The target was a CARD domain-containing protein from Ovalentaria, possibly a single domain of a larger chain. Its site comprised an N-terminal strand, the loop that follows it and a neighbouring helical surface.

Target sequence: DIAVIFPSGQKHFVDAHEAELIQRVSNIEPILDELKGKIIQQEAYDKIRAQQTPQEKMRALYNGPLKAGDAAKEAFYQSLKKHEPMLIEDLS

Starting 90-residue minibinder: QNLLSKNEILAIFKIPAEGYEDYSLRSVFFIFRDAMEGKLPDIVIVRKDGNWFIIRAPVEKSLKEKLKDVKAFLEDWFGKGNVELEIEEN

Co-folded model of the target and the binder:
């Protein structure tokens, strides 16, 4: 029953850790699959999936779908927790 | 008690936590911030009360009609019909 006070400018986790997430996330394909049809439209999914490295895929994700706003970022964060739990714990 | 000015109302959203047990209060805040489309007050209070997430946000009275859209956004995310909106006025 603890209340938390959030200032309106609170930075989202995935923005705060963008560089490290780009460098360290390797298992991005299941994340892309989970987000398809939610925050990633088919055309964006195909373009991201066509990138040759996980880092390039992550950069494309940040430059495209994640620009939509906090809900997109939150969906991505929840998928990261599911598929990269140790990385997310380490960064928390 | 004195958190509301003459031109503010207190928006209270209640969201069932069932199915979202692994969401933090921060996660709920970010969904709410997106729903508000940049019209967020300086502070927002989020808590968990049993099986409910509770958001308390002092907002300008002029945003009262927007709160229906905010409720709809939250319902789209958390489940249609599951979000309660209560408004406290001066």
């Amino acid at each position: 029953d603890i209340a938390v006070i959030f200032p309106s400018g609170q930075k989202h986790f995935v923005d705060a850790h963008e560089a490290e997430l780009i460098q360290r996330v390797s298992n991005i394909e299941p994340i892309l699959d989970e987000l398809k049809g939610k925050i990633i439209q088919q055309e964006a999914y195909d373009k991201i999936r066509a990138q040759q490295t996980p880092q390039e895929k992550m950069r494309a994700l940040y430059n495209g779908p994640l620009k939509a706003g906090d809900a997109a970022k939150e969906a991505f964060y929840q998928s990261l927790k599911k598929h990269e739990p140790m990385l997310i714990e380490d960064l928390s | 008690q004195n958190l509301l000015s003459k031109n503010e109302i207190l928006a209270i959203f209640k969201i069932p936590a069932e199915g979202y047990e692994d969401y933090s209060l921060r996660s709920v805040f970010f969904i709410f911030r997106d729903a508000m489309e940049g019209k967020l007050p300086d502070i927002v209070i989020v808590r968990k009360d049993g099986n409910w997430f509770i958001i308390r946000a002092p907002v300008e009275k002029s945003l009262k009609e927007k709160l229906k859209d905010v409720k709809a956004f939250l319902e789209d995310w958390f489940g249609k019909g599951n979000v309660e909106l209560e408004i406290e006025e001066n």

All structures and binding effects here were predicted from computer-generated interfaces, and none was measured.

In the starting design, the first baseline, the binder's second strand paired with the target's strand around Val4 and Phe6. Its first helix lay across the target's Ser8 to His12 and Asp70 to Gln78, and its second helix reached the target's Ala71 and Ala75. Each mutation below was made in the binder's baseline of the time.

Per the model, phenylalanine 29 to valine with arginine 33 to histidine, both in the first helix, probably lowered affinity. Val29 kept the target's Phe6 and reached Val4, but left Ser8 and Gln10. His33 hydrogen-bonded to Asp70, without arginine's salt bridge or its bonds to the Ser8 and Gln10 backbone. Either shorter side chain could have been responsible.

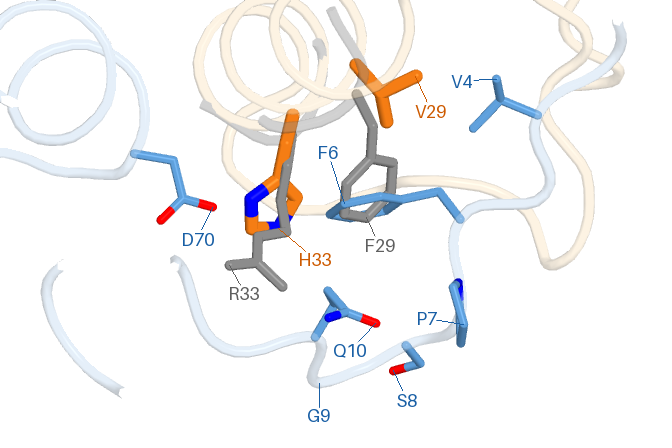
Arginine 33 to histidine and phenylalanine 29 to valine near the target's Phe6, Ser8, Gln10 and Asp70, with old side chains gray, new ones orange and target residues blue. Dashes in these pictures mark polar contacts in a single prediction; the description keeps to bonds found in a majority of the models.

With phenylalanine 30 to asparagine in place, predicted binding fell sharply. The ring had rested against the target's Gln10, Lys11, His12 and Asp70, and the variant could not be placed reliably. A small polar amide presumably could not cover that patch.

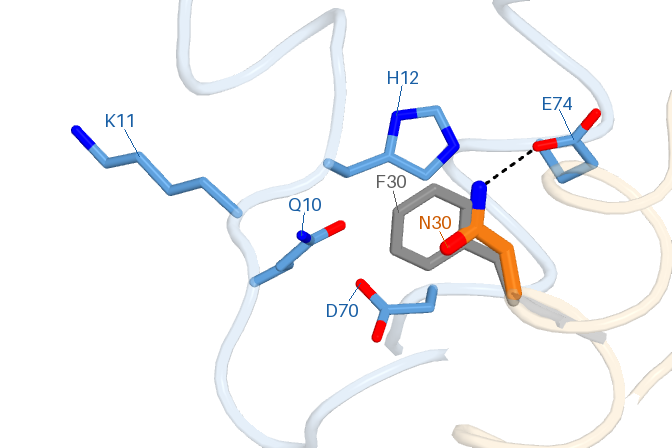
Phenylalanine 30 to asparagine beside the target's Gln10, Lys11, His12 and Asp70.

On a quick pass, tryptophan 77 to leucine seemed to hurt predicted binding badly. From the second helix, tryptophan had covered the target's Ala71 and Ala75, whereas leucine made no lasting contact. The binder's Tyr23, Ile31 and Phe73 also lost packing. Such small alanines probably needed a large partner to reach them.

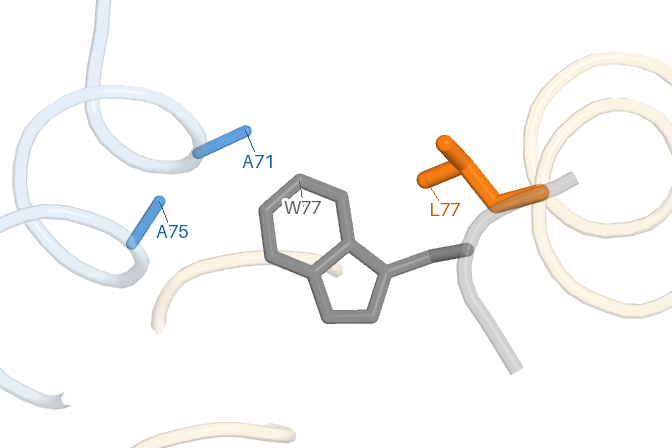
Tryptophan 77 to leucine beside the target's Ala71 and Ala75.

Per the model, leucine 40 to histidine probably cut affinity severely. This loop leucine had leaned on the target's Ser8. The variant had no dependable docking arrangement, so the cause remained unclear.

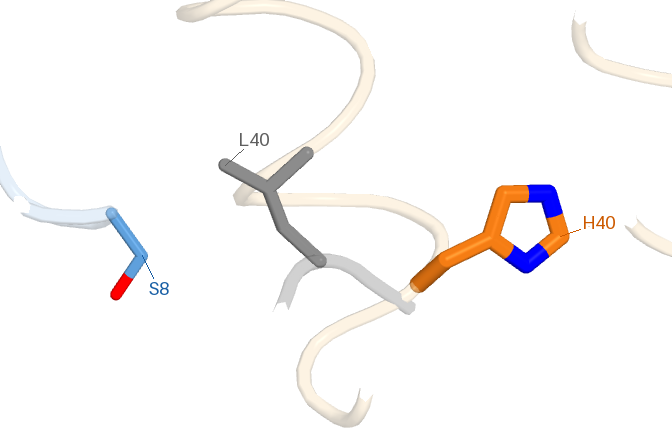
Leucine 40 to histidine near the target's Ser8, with the variant laid onto the earlier design's pose.

With isoleucine 43 to glutamate and aspartate 49 to lysine in the second strand, predicted binding rose. Glu43 still lay against the target's Ile5, while Lys49 packed on Asp1, where two negative charges had been close. The binder's Lys48 gained a backbone hydrogen bond to Ile2, and its Leu25 reached Ile2 and Ala3. Longer strand pairing may have helped, and both mutations entered the baseline.

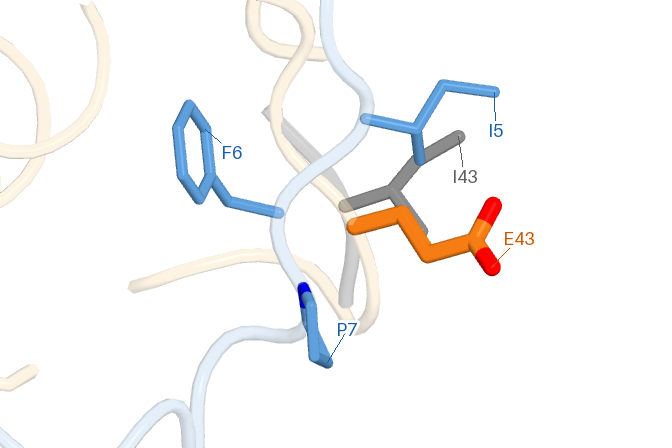
Isoleucine 43 to glutamate beside the target's Ile5, Phe6 and Pro7.

At first look, arginine 26 to glutamine with proline 58 to isoleucine seemed to help predicted binding. Position 26, in the first helix, touched the target's Phe6 before and after, and position 58, in the third strand, stayed off the interface. The contacts did not explain the gain, although isoleucine generally suits strands better than proline. Both mutations were carried forward.

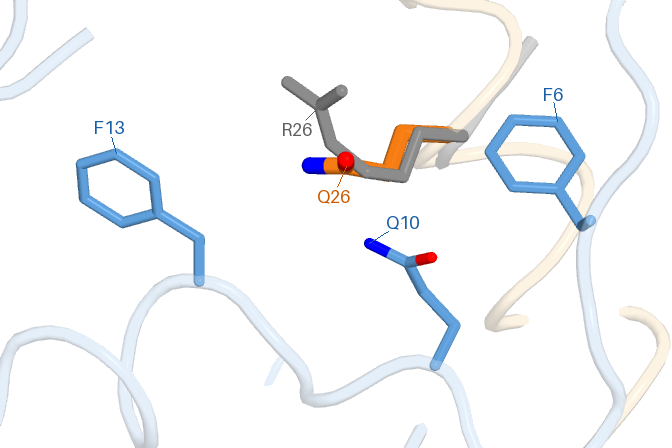
Arginine 26 to glutamine near the target's Phe6, Gln10 and Phe13.

Per the model, glutamine 26 to arginine with phenylalanine 30 to tyrosine probably reduced affinity greatly. The restored Arg26 still met the target's Phe6. Tyr30 kept Gln10, Lys11 and His12 and hydrogen-bonded to the Lys11 backbone, but lost Asp70. Its hydroxyl may have shifted the ring, though the reversion could also have contributed.

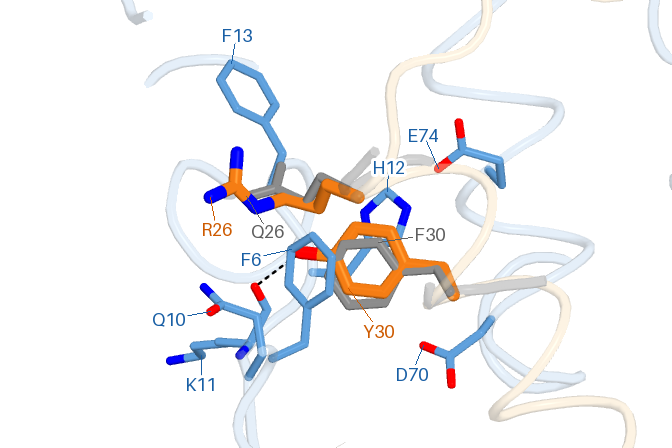
Phenylalanine 30 to tyrosine and glutamine 26 to arginine near the target's Phe6, Gln10, Lys11, His12 and Asp70.

With isoleucine 31 to methionine and arginine 33 to alanine, predicted binding dropped steeply. Met31, in the first helix, preserved packing on the target's Ala71 and Glu74. Ala33 only grazed Asp70 and lacked arginine's salt bridge and hydrogen bonds, making it the likelier cause.

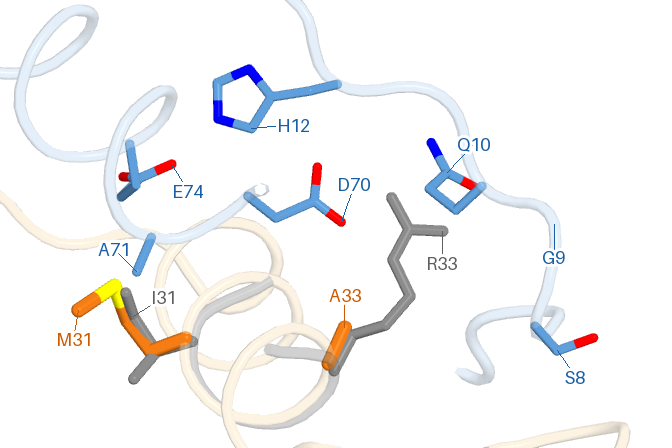
Arginine 33 to alanine and isoleucine 31 to methionine near the target's Ser8, Gln10, Asp70, Ala71 and Glu74.

A quick pass on phenylalanine 30 to tyrosine with isoleucine 31 to asparagine predicted much weaker binding. No trustworthy complex emerged. Both mutations added polarity where nonpolar side chains had met the target, around His12 and Ala71 respectively, and their effects could not be separated.

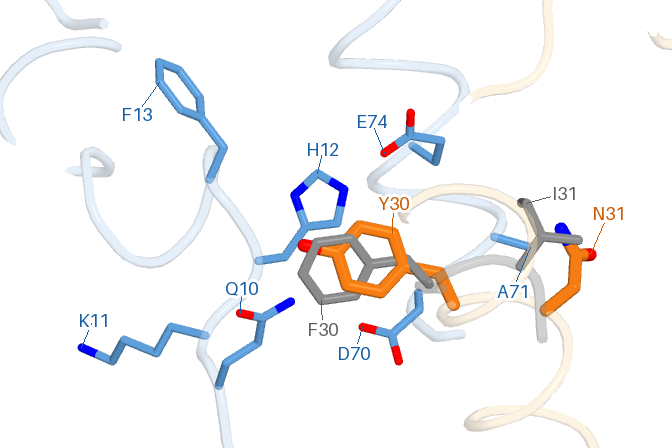
Phenylalanine 30 to tyrosine and isoleucine 31 to asparagine near the target's His12, Asp70, Ala71 and Glu74.

Per the model, aspartate 22 to arginine with phenylalanine 30 to serine probably lowered affinity considerably. Loop position 22 kept its backbone hydrogen bond to the target's Lys81. Ser30 touched only Asp70, leaving Gln10 through His12, which again suggested a need for the ring.

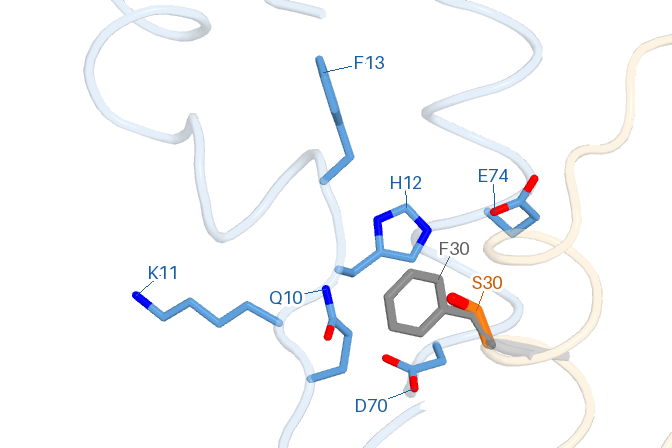
Phenylalanine 30 to serine beside the target's Gln10, Lys11, His12 and Asp70.

With leucine 40 to lysine in place, predicted binding fell. Lysine still packed on the target's Ser8, so the contacts offered no clear reason. Taken with the histidine result, this suggested a preference for a nonpolar side chain.

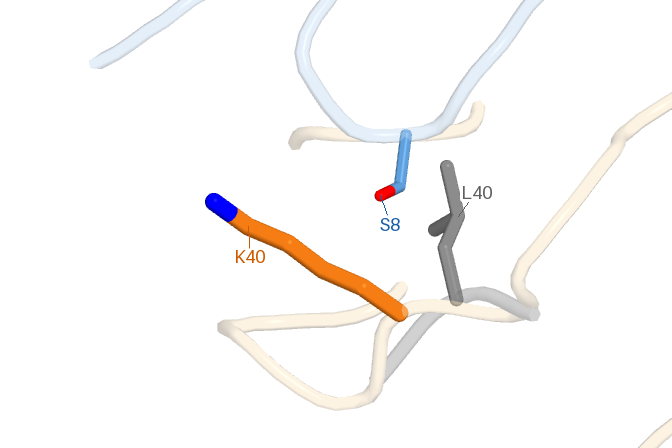
Leucine 40 to lysine beside the target's Ser8.

On a quick pass, arginine 33 to tyrosine seemed very harmful to predicted binding. Tyrosine lay against the target's Asp70 but supplied neither the salt bridge nor the hydrogen bonds to the Ser8 and Gln10 backbone. This mutation stood alone, supporting the inference that arginine's long, charged side chain tied the target's loop and helix to the binder.

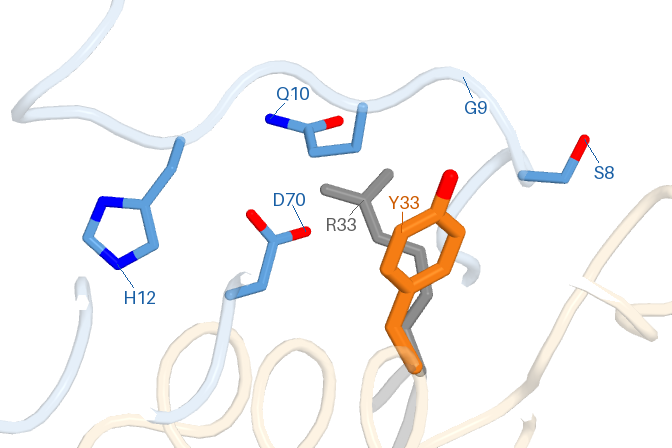
Arginine 33 to tyrosine near the target's Ser8, Gln10 and Asp70.

Per the model, asparagine 2 to serine with phenylalanine 30 to asparagine probably weakened affinity greatly. Loop position 2 had no stable target contact either way. This time Asn30 could be placed, touching the target's His12 and hydrogen-bonding to it and Glu74. Those bonds apparently could not replace the ring's broad packing.

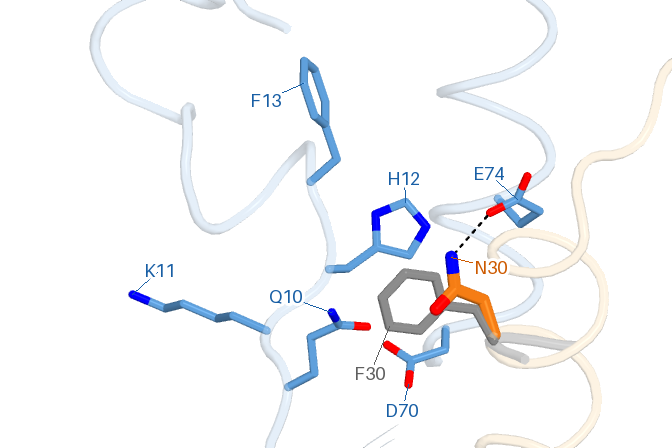
Phenylalanine 30 to asparagine near the target's Gln10, Lys11, His12 and Glu74.

With serine 27 to arginine and lysine 48 to isoleucine, predicted binding fell sharply. In the first helix, Arg27 traded serine's hydrogen bonds to the target's Glu74 and Gln78 for packing and a Glu74 salt bridge. Ile48 made a backbone hydrogen bond to Ile2. The binder's Asp22, Tyr23 and Ile31 all lost contacts, hinting that arginine's bulk pushed the surfaces apart.

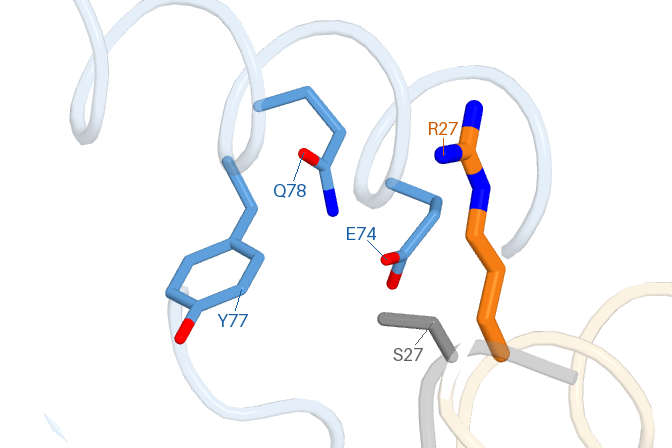
Serine 27 to arginine beside the target's Glu74, Tyr77 and Gln78.

At first look, lysine 49 to aspartate seemed about neutral for predicted binding, and the baseline kept lysine. The reversion again put a negative charge near the target's Asp1, apparently at little cost. Relief of that repulsion was therefore a doubtful explanation for the earlier gain from Glu43 and Lys49.

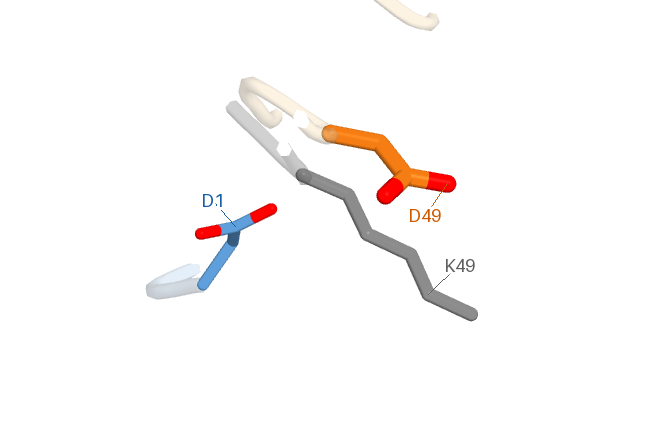
Lysine 49 to aspartate beside the target's Asp1.

Per the model, serine 27 to arginine with aspartate 34 to histidine probably lowered affinity a great deal. Asp34 had hydrogen-bonded to the backbone of the target's Asp70 and Ala71, as carboxylates often do at the start of a helix, while His34 merely touched Ala71. Arg27 again paired with Glu74, and the same neighbouring contacts disappeared. Either mutation could have been costly.

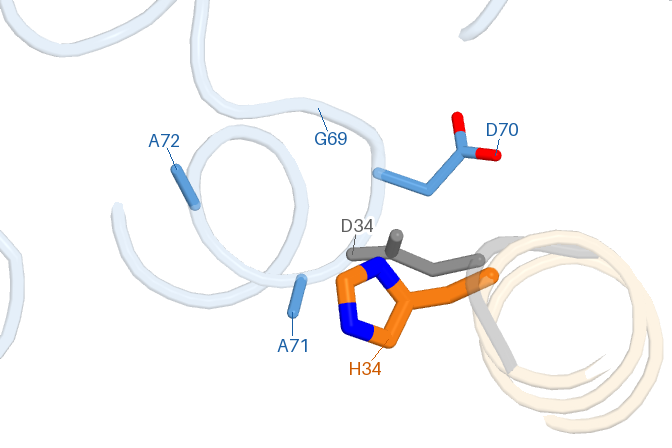
Aspartate 34 to histidine near the target's Gly69, Asp70, Ala71 and Ala72.

With arginine 33 to tyrosine and isoleucine 45 to phenylalanine, predicted binding dropped steeply. In the second strand, Phe45 packed on the target's Ile5, which isoleucine had only brushed. Tyr33 hydrogen-bonded to the Ser8 backbone but lacked the Gln10 bond and Asp70 salt bridge. The added packing did not rescue a mutation already unfavorable alone.

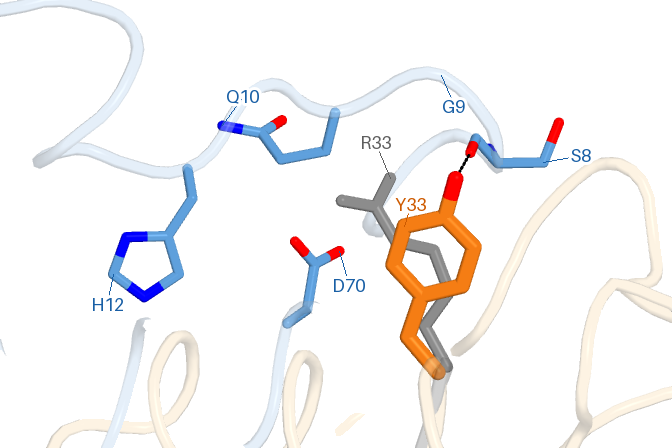
Arginine 33 to tyrosine near the target's Ser8, Gly9, Gln10 and Asp70.

On a quick pass, isoleucine 31 to leucine seemed to help predicted binding, and it joined the baseline. Leucine kept the packing on the target's Ala71 and Glu74, and the binder's Trp77 now reached Glu74 too. Leucine's different branching and greater preference for helices may have improved the fit.

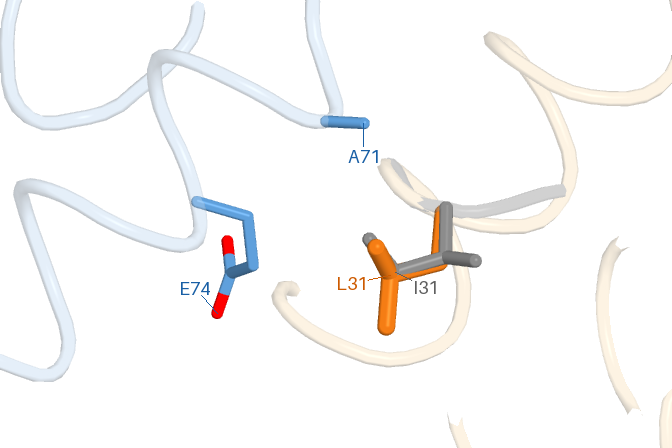
Isoleucine 31 to leucine beside the target's Ala71 and Glu74.

That variant was the best overall, with a confidently modelled interface and far better predicted binding than the start. It carried Gln26, Leu31, Glu43, Lys49 and Ile58.

Final sequence: QNLLSKNEILAIFKIPAEGYEDYSLQSVFFLFRDAMEGKLPDEVIVRKKGNWFIIRAIVEKSLKEKLKDVKAFLEDWFGKGNVELEIEEN

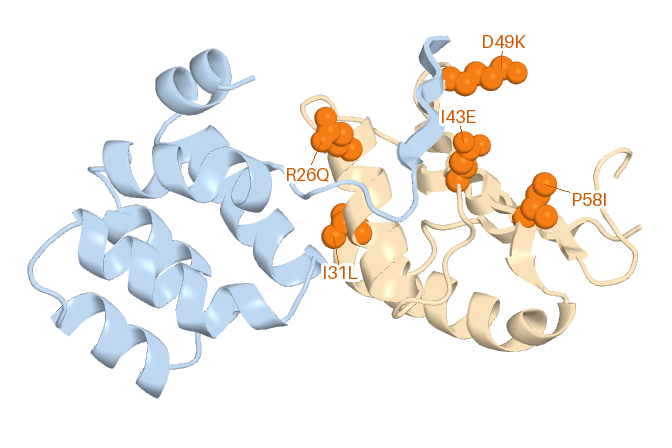
The final complex, with the target pale blue, the binder pale orange and side chains that differ from the start shown as orange spheres.

The predictions favored a binder that paired a strand with the target's Asp1 to Ser8 and laid a helix alongside. On the binder, they favored phenylalanine 30 against the target's Gln10 through His12, and arginine 33 linking Asp70 to the Ser8 and Gln10 backbone. They also favored leucine 31 and a large tryptophan 77 over the target's Ala71 region, and leucine 40 by its Ser8. Evidence for the binder's aromatic Phe29, small Ser27 and backbone-binding Asp34 came only from paired mutations, as did support for Gln26, Glu43 and Ile58. Charge at position 49 mattered little. The changes to avoid were small or polar residues at 30, loss of arginine at 33, a smaller side chain at 77, polar residues at 40 and, less certainly, bulk at 27.